The target is a DUF6795 domain-containing protein from Microbulbifer.

Target sequence: MSMFGGKEVFLFSKVSGYLTYENKPASHITLRRLVECDGENYEDTIETNSDGFFSLEALTKKERAILPKEFVSHQKLIAEYEGKEFLIWETVKRSEEENAELEGKTLDFKCELTDDTRFIHMMLHSIGTNCTWNN

Starting minibinder sequence: MTEKEKQEKIKEYNEQLAVIRKGMNGFQEIQFFLDHQISQAEKNGDSEEYLEFLKRQYRRTKEINYGLYKLDKAVDKKLKAVENA

This is the structural model for those sequences.
Amino acid sequence: MSMFGGKEVFLFSKVSGYLTYENKPASHITLRRLVECDGENYEDTIETNSDGFFSLEALTKKERAILPKEFVSHQKLIAEYEGKEFLIWETVKRSEEENAELEGKTLDFKCELTDDTRFIHMMLHSIGTNCTWNN
Amino acid sequence: MTEKEKQEKIKEYNEQLAVIRKGMNGFQEIQFFLDHQISQAEKNGDSEEYLEFLKRQYRRTKEINYGLYKLDKAVDKKLKAVENA
């Protein structure tokens, strides 16, 4: 391993949760994860199970520790249900560390697709979301 | 420096950070709004000139937030140096 070797950078921390539509499980629907970092776009998808549950592993990359540029990862989660798109999560991640989106808290969501989104203000970033989480 | 002078600097730097962070939050909300407007303009088939205008504002907003983030780090560094003096 080089003394200048890269470290694991979290573009999107591990995220899981339950989606509902009109307070019923949003079963077997597509959830898209969209990330932009350094002009590069990343996209993956998963389907919710019969309970509306989803789990996406962390999206990471290896990065040289001595790179001069600022780390910013732009994140979206979009659910697709009956031909409609529902934005459930939008933020910027300014820290390379795991779980920085919620300042150290695990991303464990409950999201009602019909709820309006709101802004939540963290120290160095804002989150647009209709999800809630426990801590 | 005196202890009084140290505490005055700490207060000043914290006040600066509060303003910077409020600005970052505000421009980030504008960034999200512009992203939504760009998506809507693409769906509606709006003119390329209008779409270019929106994208230009979006890029400007990201540049402003990057500048504020750099300023936040610079001021925080000065604050930490005073706190540790």
């Amino acid at each position: 391993m080089s003394m200048f070797g890269g470290k694991e950078v979290f573009l999107f921390s591990k995220v899981s949760g339950y989606l509902t539509y009109e307070n019923k499980p949003a079963s077997h629907i597509t959830l898209r994860r969209l990330v932009e970092c350094d002009g590069e776009n990343y996209e993956d998808t998963i389907e919710t199970n019969s309970d509306g549950f989803f789990s996406l592993e962390a999206l990471t990359k290896k990065e040289r520790a001595i790179l001069p540029k600022e780390f910013v990862s732009h994140q979206k989660l979009i659910a697709e249900y009956e031909g409609k798109e529902f934005l459930i999560w939008e933020t910027v991640k300014r820290s390379e560390e795991e779980n920085a989106e919620l300042e150290g808290k695990t991303l464990d969501f409950k999201c009602e697709l019909t709820d309006d989104t709101r802004f939540i203000h963290m120290m160095l970033h804002s989150i647009g979301t209709n999800c809630t989480w426990n801590n | 420096m005196t202890e009084k002078e140290k505490q005055e600097k700490i207060k000043e730097y914290n006040e600066q950070l509060a303003v910077i962070r409020k600005g970052m939050n505000g421009f980030q909300e504008i960034q999200f709004f512009l992203d939504h407007q760009i998506s809507q303009a693409e769906k509606n088939g709006d003119s390329e000139e209008y779409l270019e205008f929106l994208k230009r504002q979006y890029r400007r907003t990201k540049e402003i937030n990057y500048g504020l983030y750099k300023l936040d780090k610079a001021v925080d560094k000065k604050l930490k140096a005073v706190e540790n003096a």

All structures and outcomes here are computed predictions rather than measurements, so real binding may differ.

## Candidate 1: K62->A

The replacement K62->A, in the binder's second helix, is predicted to impair binding severely. In the starting design, the lysine forms a salt bridge with target E36 and rests against target H74. With alanine, the binder cannot be placed reliably on the target. A methyl group has neither the charge nor the reach for those contacts, which probably explains the loss, and K62 stays.

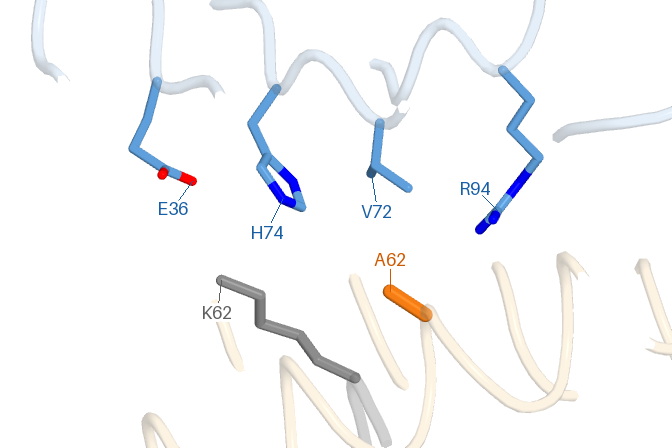
K62->A, with the old side chain in gray, the new one in orange and target E36, V72, H74 and R94 in blue. Each close-up shows one of several predicted models, with close polar atoms joined by dashes; the text follows the consensus of the predictions, so the two can differ.

## Candidate 2: D35->Y

D35->Y, in the binder's first helix, gives a poorer predicted binder than the starting design. The aspartate pairs with target K76, although it also lies near the like charge of target E90. Tyrosine leaves the binding geometry uncertain. Its ring may be too bulky for this polar spot, or unable to keep a contact with the lysine. D35 is retained.

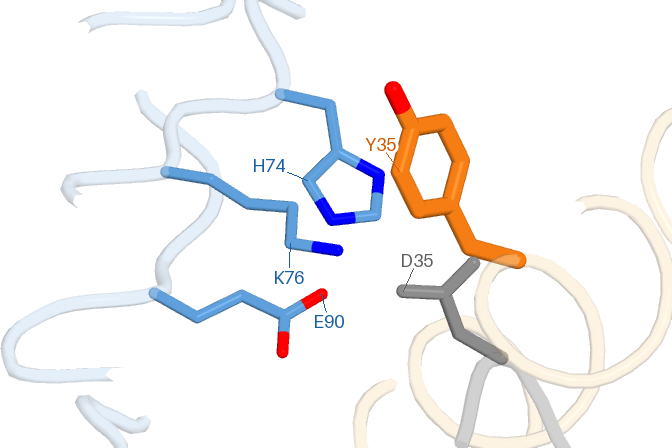
D35->Y beside target H74, K76 and E90.

## Candidate 3: N25->H

N25->H, in the binder's first helix, is predicted to improve binding. The asparagine lies against target H121 and hydrogen bonds to target S126. Histidine touches both H121 and H125 of the target and hydrogen bonds to its backbone at M122 and M123. The ring seems to suit this loop because it combines a flat packing surface with polar nitrogens. This candidate becomes the best design so far.

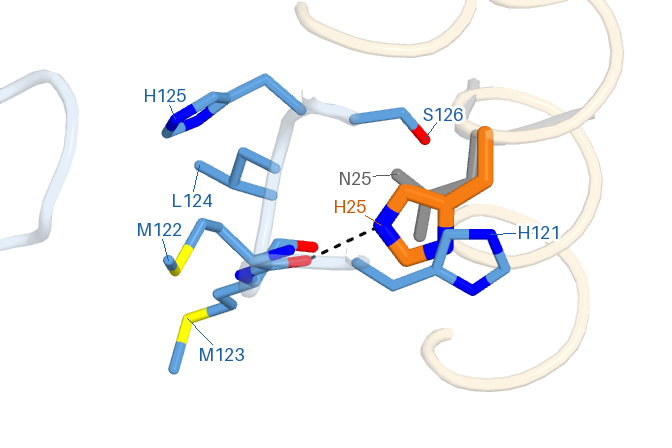
N25->H with the target stretch from H121 to S126.

## Candidate 4: E29->R

Reversing a charge in the first helix with E29->R is predicted to be damaging. The glutamate contacts target F119 and hydrogen bonds to target H121, whereas arginine forms a salt bridge with target E90 instead. Elsewhere, binder H25 gains a hydrogen bond to target S126, and binder K43 loses its salt bridge with target E85. The new contacts apparently do not repay the lost ones, so E29 stays.

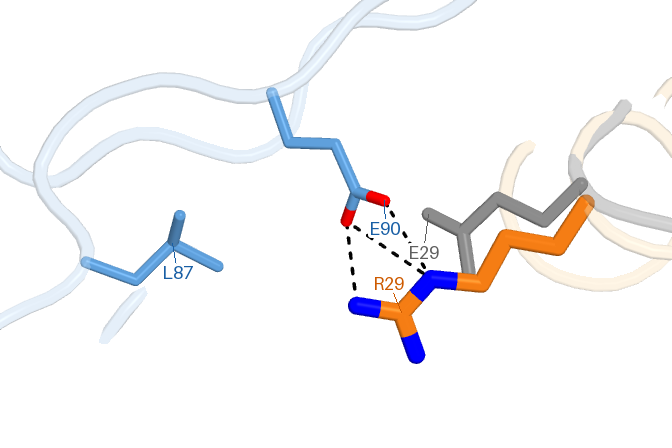
E29->R near target L87 and E90, with the old binder laid onto the new pose.

## Candidate 5: H36->I

With H36->I in its first helix, the design is a far poorer predicted binder. In the best design so far, the histidine hydrogen bonds to target E90, while the isoleucine variant has no dependable bound arrangement. A likely cause is that a branched hydrocarbon offers the carboxylate no polar partner. H36 is kept.

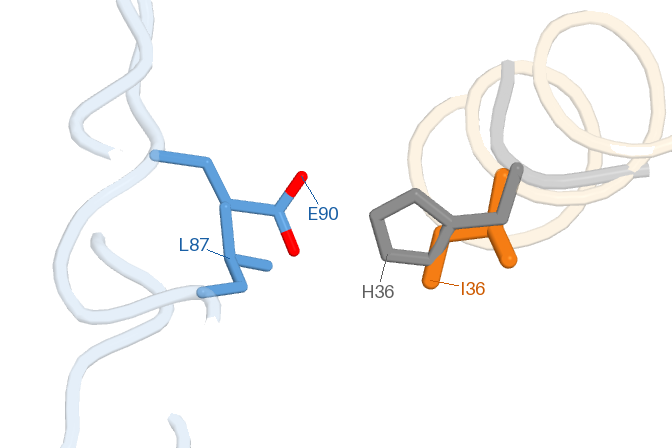
H36->I laid onto the earlier design's pose, with target L87 and E90.

## Candidate 6: Y66->L

Y66->L, in the binder's second helix, is predicted to be highly damaging. The tyrosine lies against E70 in a target loop, and with leucine it is unclear how the two proteins meet. The shorter, nonpolar side chain may be unable to cover this loop as the broad ring and its hydroxyl do. The tyrosine remains.

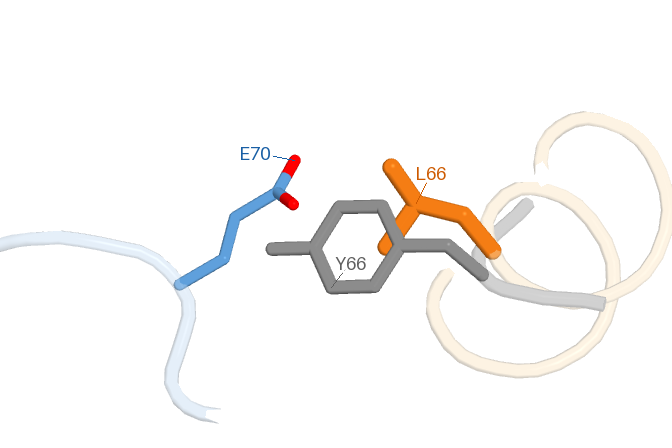
Y66->L superimposed on the earlier design's pose, next to target E70.

## Candidate 7: H25->L

Back in the binder's first helix, H25->L is predicted to impair binding. Leucine still touches target H121 and H125 and also meets target S126, but the hydrogen bonds to the target backbone at M122 and M123 disappear. Both asparagine and leucine lack these bonds and rank below histidine, which suggests that they contribute to its advantage. H25 is carried forward.

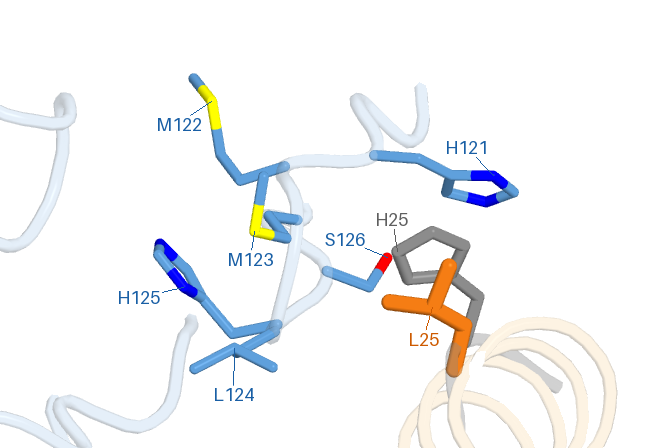
H25->L alongside target residues H121 through S126.

## Candidate 8: R21->G

Removing a side chain from the first helix with R21->G is predicted to impair binding greatly. The arginine lies across M123 and L124 of a target loop, and the glycine variant yields no trustworthy complex. Glycine cannot cover those hydrophobic residues and may also loosen the helix. R21 stays.

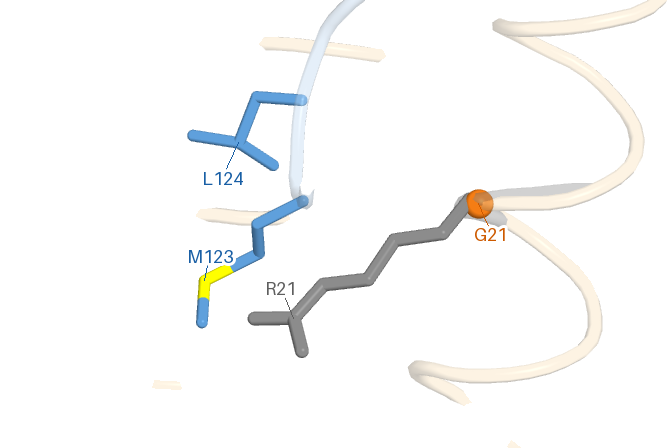
R21->G placed on the earlier design's pose, with target M123 and L124.

## Candidate 9: R21->L

R21->L, at the same binder position, makes a much poorer predicted binder. Leucine favors helices and might seem a natural partner for target M123 and L124, yet the arginine's contacts give way to an uncertain placement of the binder. Hydrophobic character alone appears insufficient, and the arginine's length or charge may matter. The replacement is dropped.

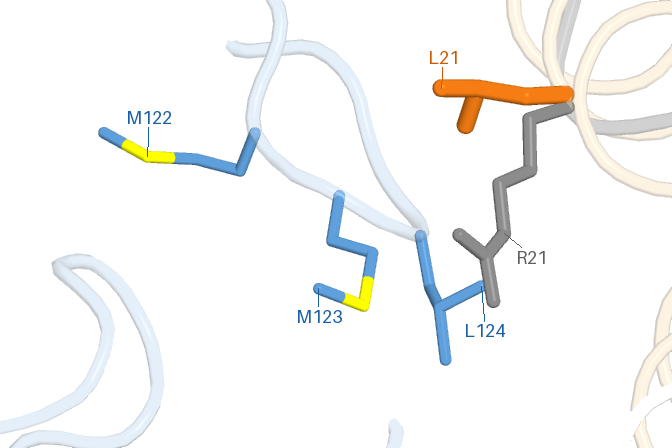
R21->L overlaid on the earlier design's pose, near target M122, M123 and L124.

## Candidate 10: R21->E

The binder replacement R21->E is predicted to be severely damaging. Glutamate is polar like arginine, but shorter and oppositely charged, and no reliable complex emerges with it. Too little reach toward target M123 and L124 would fit glycine, leucine and glutamate alike. The arginine has no salt bridge to the target, so its contacts leave the role of charge unresolved. R21 is again retained.

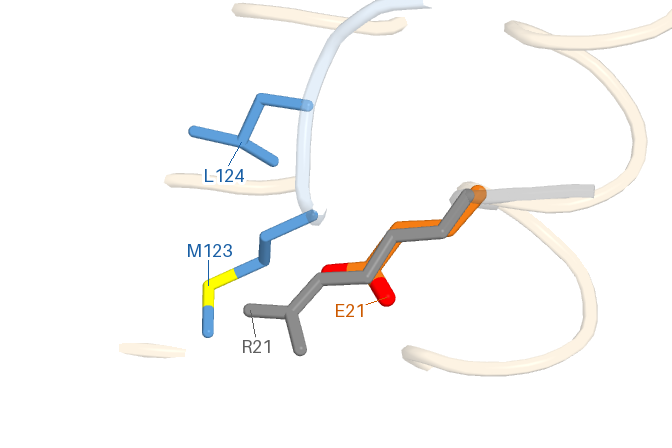
R21->E set onto the earlier design's pose, beside target M123 and L124.

## Candidate 11: Y69->F

Y69->F, in the binder's second helix, is predicted to improve binding greatly. In the best design so far, the tyrosine contacts target R94 and L124. Phenylalanine keeps the R94 contact and meets target E70 and V72 in place of L124, while binder Y66 gains a hydrogen bond to the backbone of target E70. Losing the hydroxyl plausibly lets the ring settle against the nonpolar valine and helps the neighboring tyrosine engage the loop. F69 joins H25 in the best design so far.

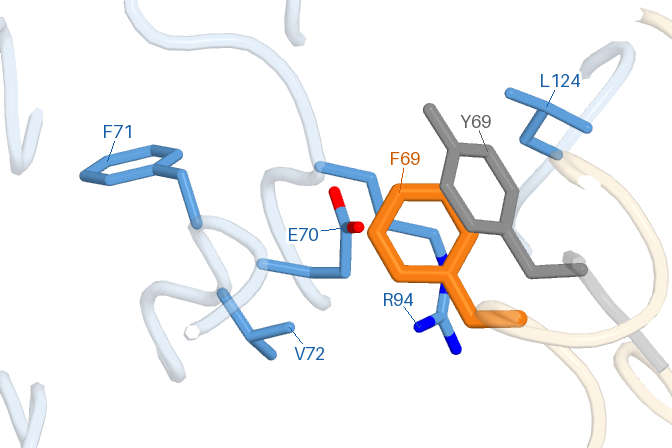
Y69->F among target E70, F71, V72, R94 and L124.

## Candidate 12: Q28->W

A far poorer predicted binder results from Q28->W in the first helix. The glutamine fits against target V92, H125 and S126 and hydrogen bonds to the backbone of that serine. With tryptophan, the binder has no well-defined position on the target. The large, rigid indole probably crowds the site and cannot reproduce the backbone bond, so it is not adopted.

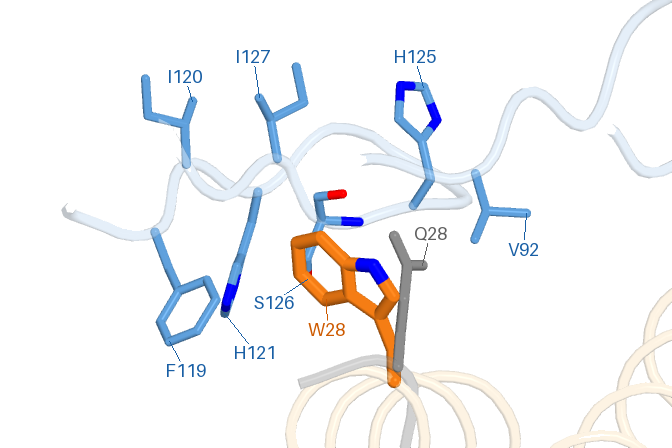
Q28->W laid onto the earlier design's pose, with target residues including V92, F119, H121, H125 and S126.

## Candidate 13: D35->S

D35->S, in the binder's first helix, is predicted to be tolerated, with little change either way. Serine trades the salt bridge to target K76 for hydrogen bonds to target K76 and E90, and removes the negative charge near the latter. Binder E29 also loses a hydrogen bond to target S126. These changes may roughly cancel, and the contrast with tyrosine suggests that a small polar group matters more here than charge. The best design so far keeps D35.

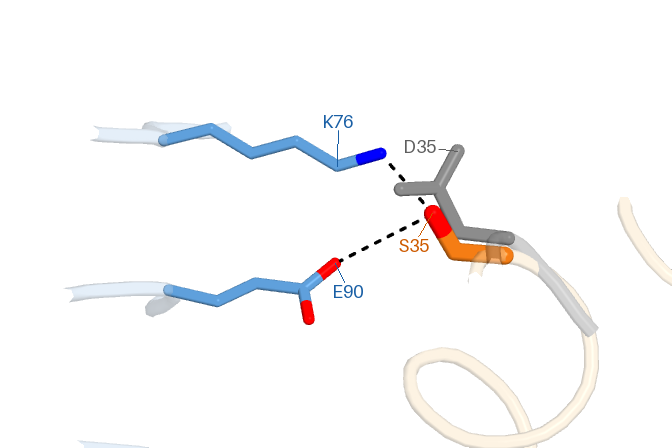
D35->S with target K76 and E90.

## Candidate 14: R21->L with F69

R21->L, this time in the binder carrying F69, is predicted to impair binding sharply. The arginine still rests against target M123 and L124, and leucine again leaves the complex unresolved. The gain in the second helix evidently does not make up for losing this side chain in the first, and R21 stays.

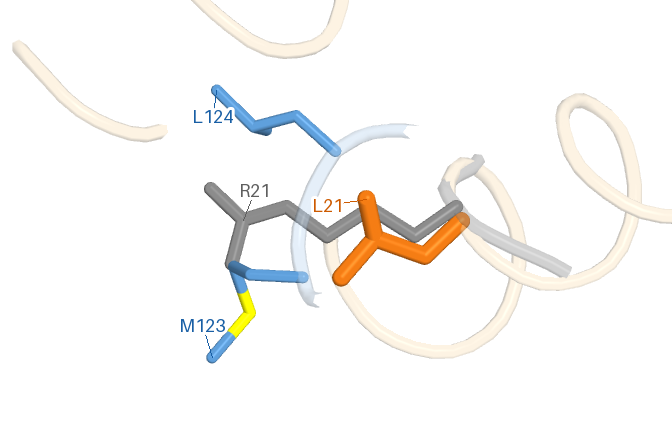
R21->L next to target M123 and L124.

## Candidate 15: Q28->D

In the binder's first helix, Q28->D is predicted to be advantageous. Aspartate gives up the glutamine's packing against target H125 and S126, but preserves the contact with target V92 and the hydrogen bond to the S126 backbone. It adds a salt bridge with target R94, and binder H25 gains a backbone hydrogen bond to target S126. A compact acid seems to fit where tryptophan does not, while complementing the nearby positive charge. D28 enters the best design so far.

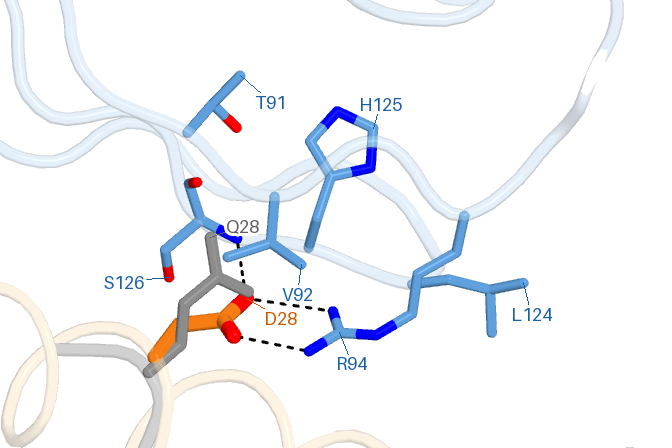
Q28->D amid target T91, V92, R94, L124, H125 and S126.

## Candidate 16: D72->Q

Predicted binding is essentially unchanged by D72->Q in the binder's second helix. The aspartate only grazes target L124, whereas the longer, neutral glutamine makes fuller contact with it. This may add little because binder R21 and M24 already cover that leucine. The replacement is not carried forward.

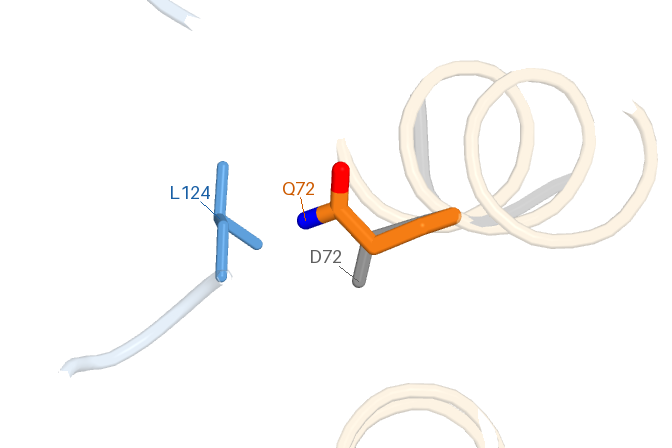
D72->Q beside target L124.

## Overall design

The best design overall carries N25->H, Q28->D and Y69->F. It is a far better predicted binder than the starting design, and its interface is modelled with confidence.

Final sequence: MTEKEKQEKIKEYNEQLAVIRKGMHGFDEIQFFLDHQISQAEKNGDSEEYLEFLKRQYRRTKEINYGLFKLDKAVDKKLKAVENA

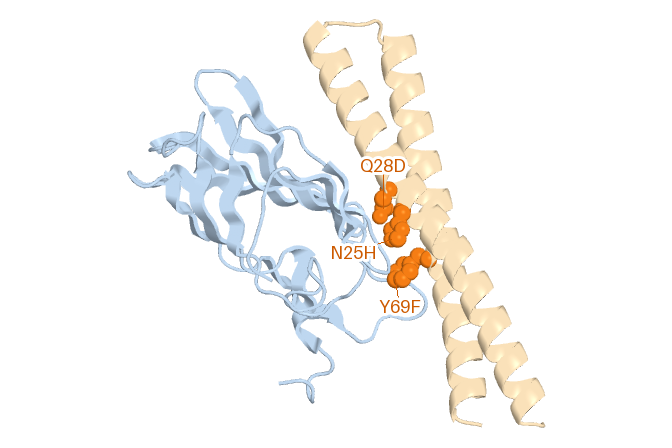
The whole final complex, with the target in pale blue, the binder in pale orange and the side chains that differ from the start as orange spheres.

## What the target favors

Along the binder's first helix, the predictions favor side chains that engage the target stretch from F119 to S126. These are a long arginine at 21 over target M123 and L124, a histidine at 25 that both packs and bonds to the loop backbone, and a glutamate at 29 that bonds to target H121 and S126. At 28 they favor a short acid linking the target's S126 backbone and R94. Binder M24 and F32 supply further packing, Q31 bonds to target H74, and binder K43 pairs with target E85, though no candidate tests these positions.

On the second helix, the predictions favor a lysine at 62 to pair with target E36, and aromatic rings against the target loop around E70 and V72: tyrosine at 66 and phenylalanine at 69. There is more freedom at binder position 72, which accepts aspartate or glutamine, and at 35 in the first helix, which accepts aspartate or serine.

The predictions argue against bulky aromatics at binder positions 28 and 35, a positive charge at 29, shorter side chains at 21 and 62, and aliphatic replacements for the rings at 25, 36 and 66. Added hydrophobicity is favored at 69, where the ring is preserved, but disfavored in the replacements that remove a hydrogen bond or salt bridge to the target.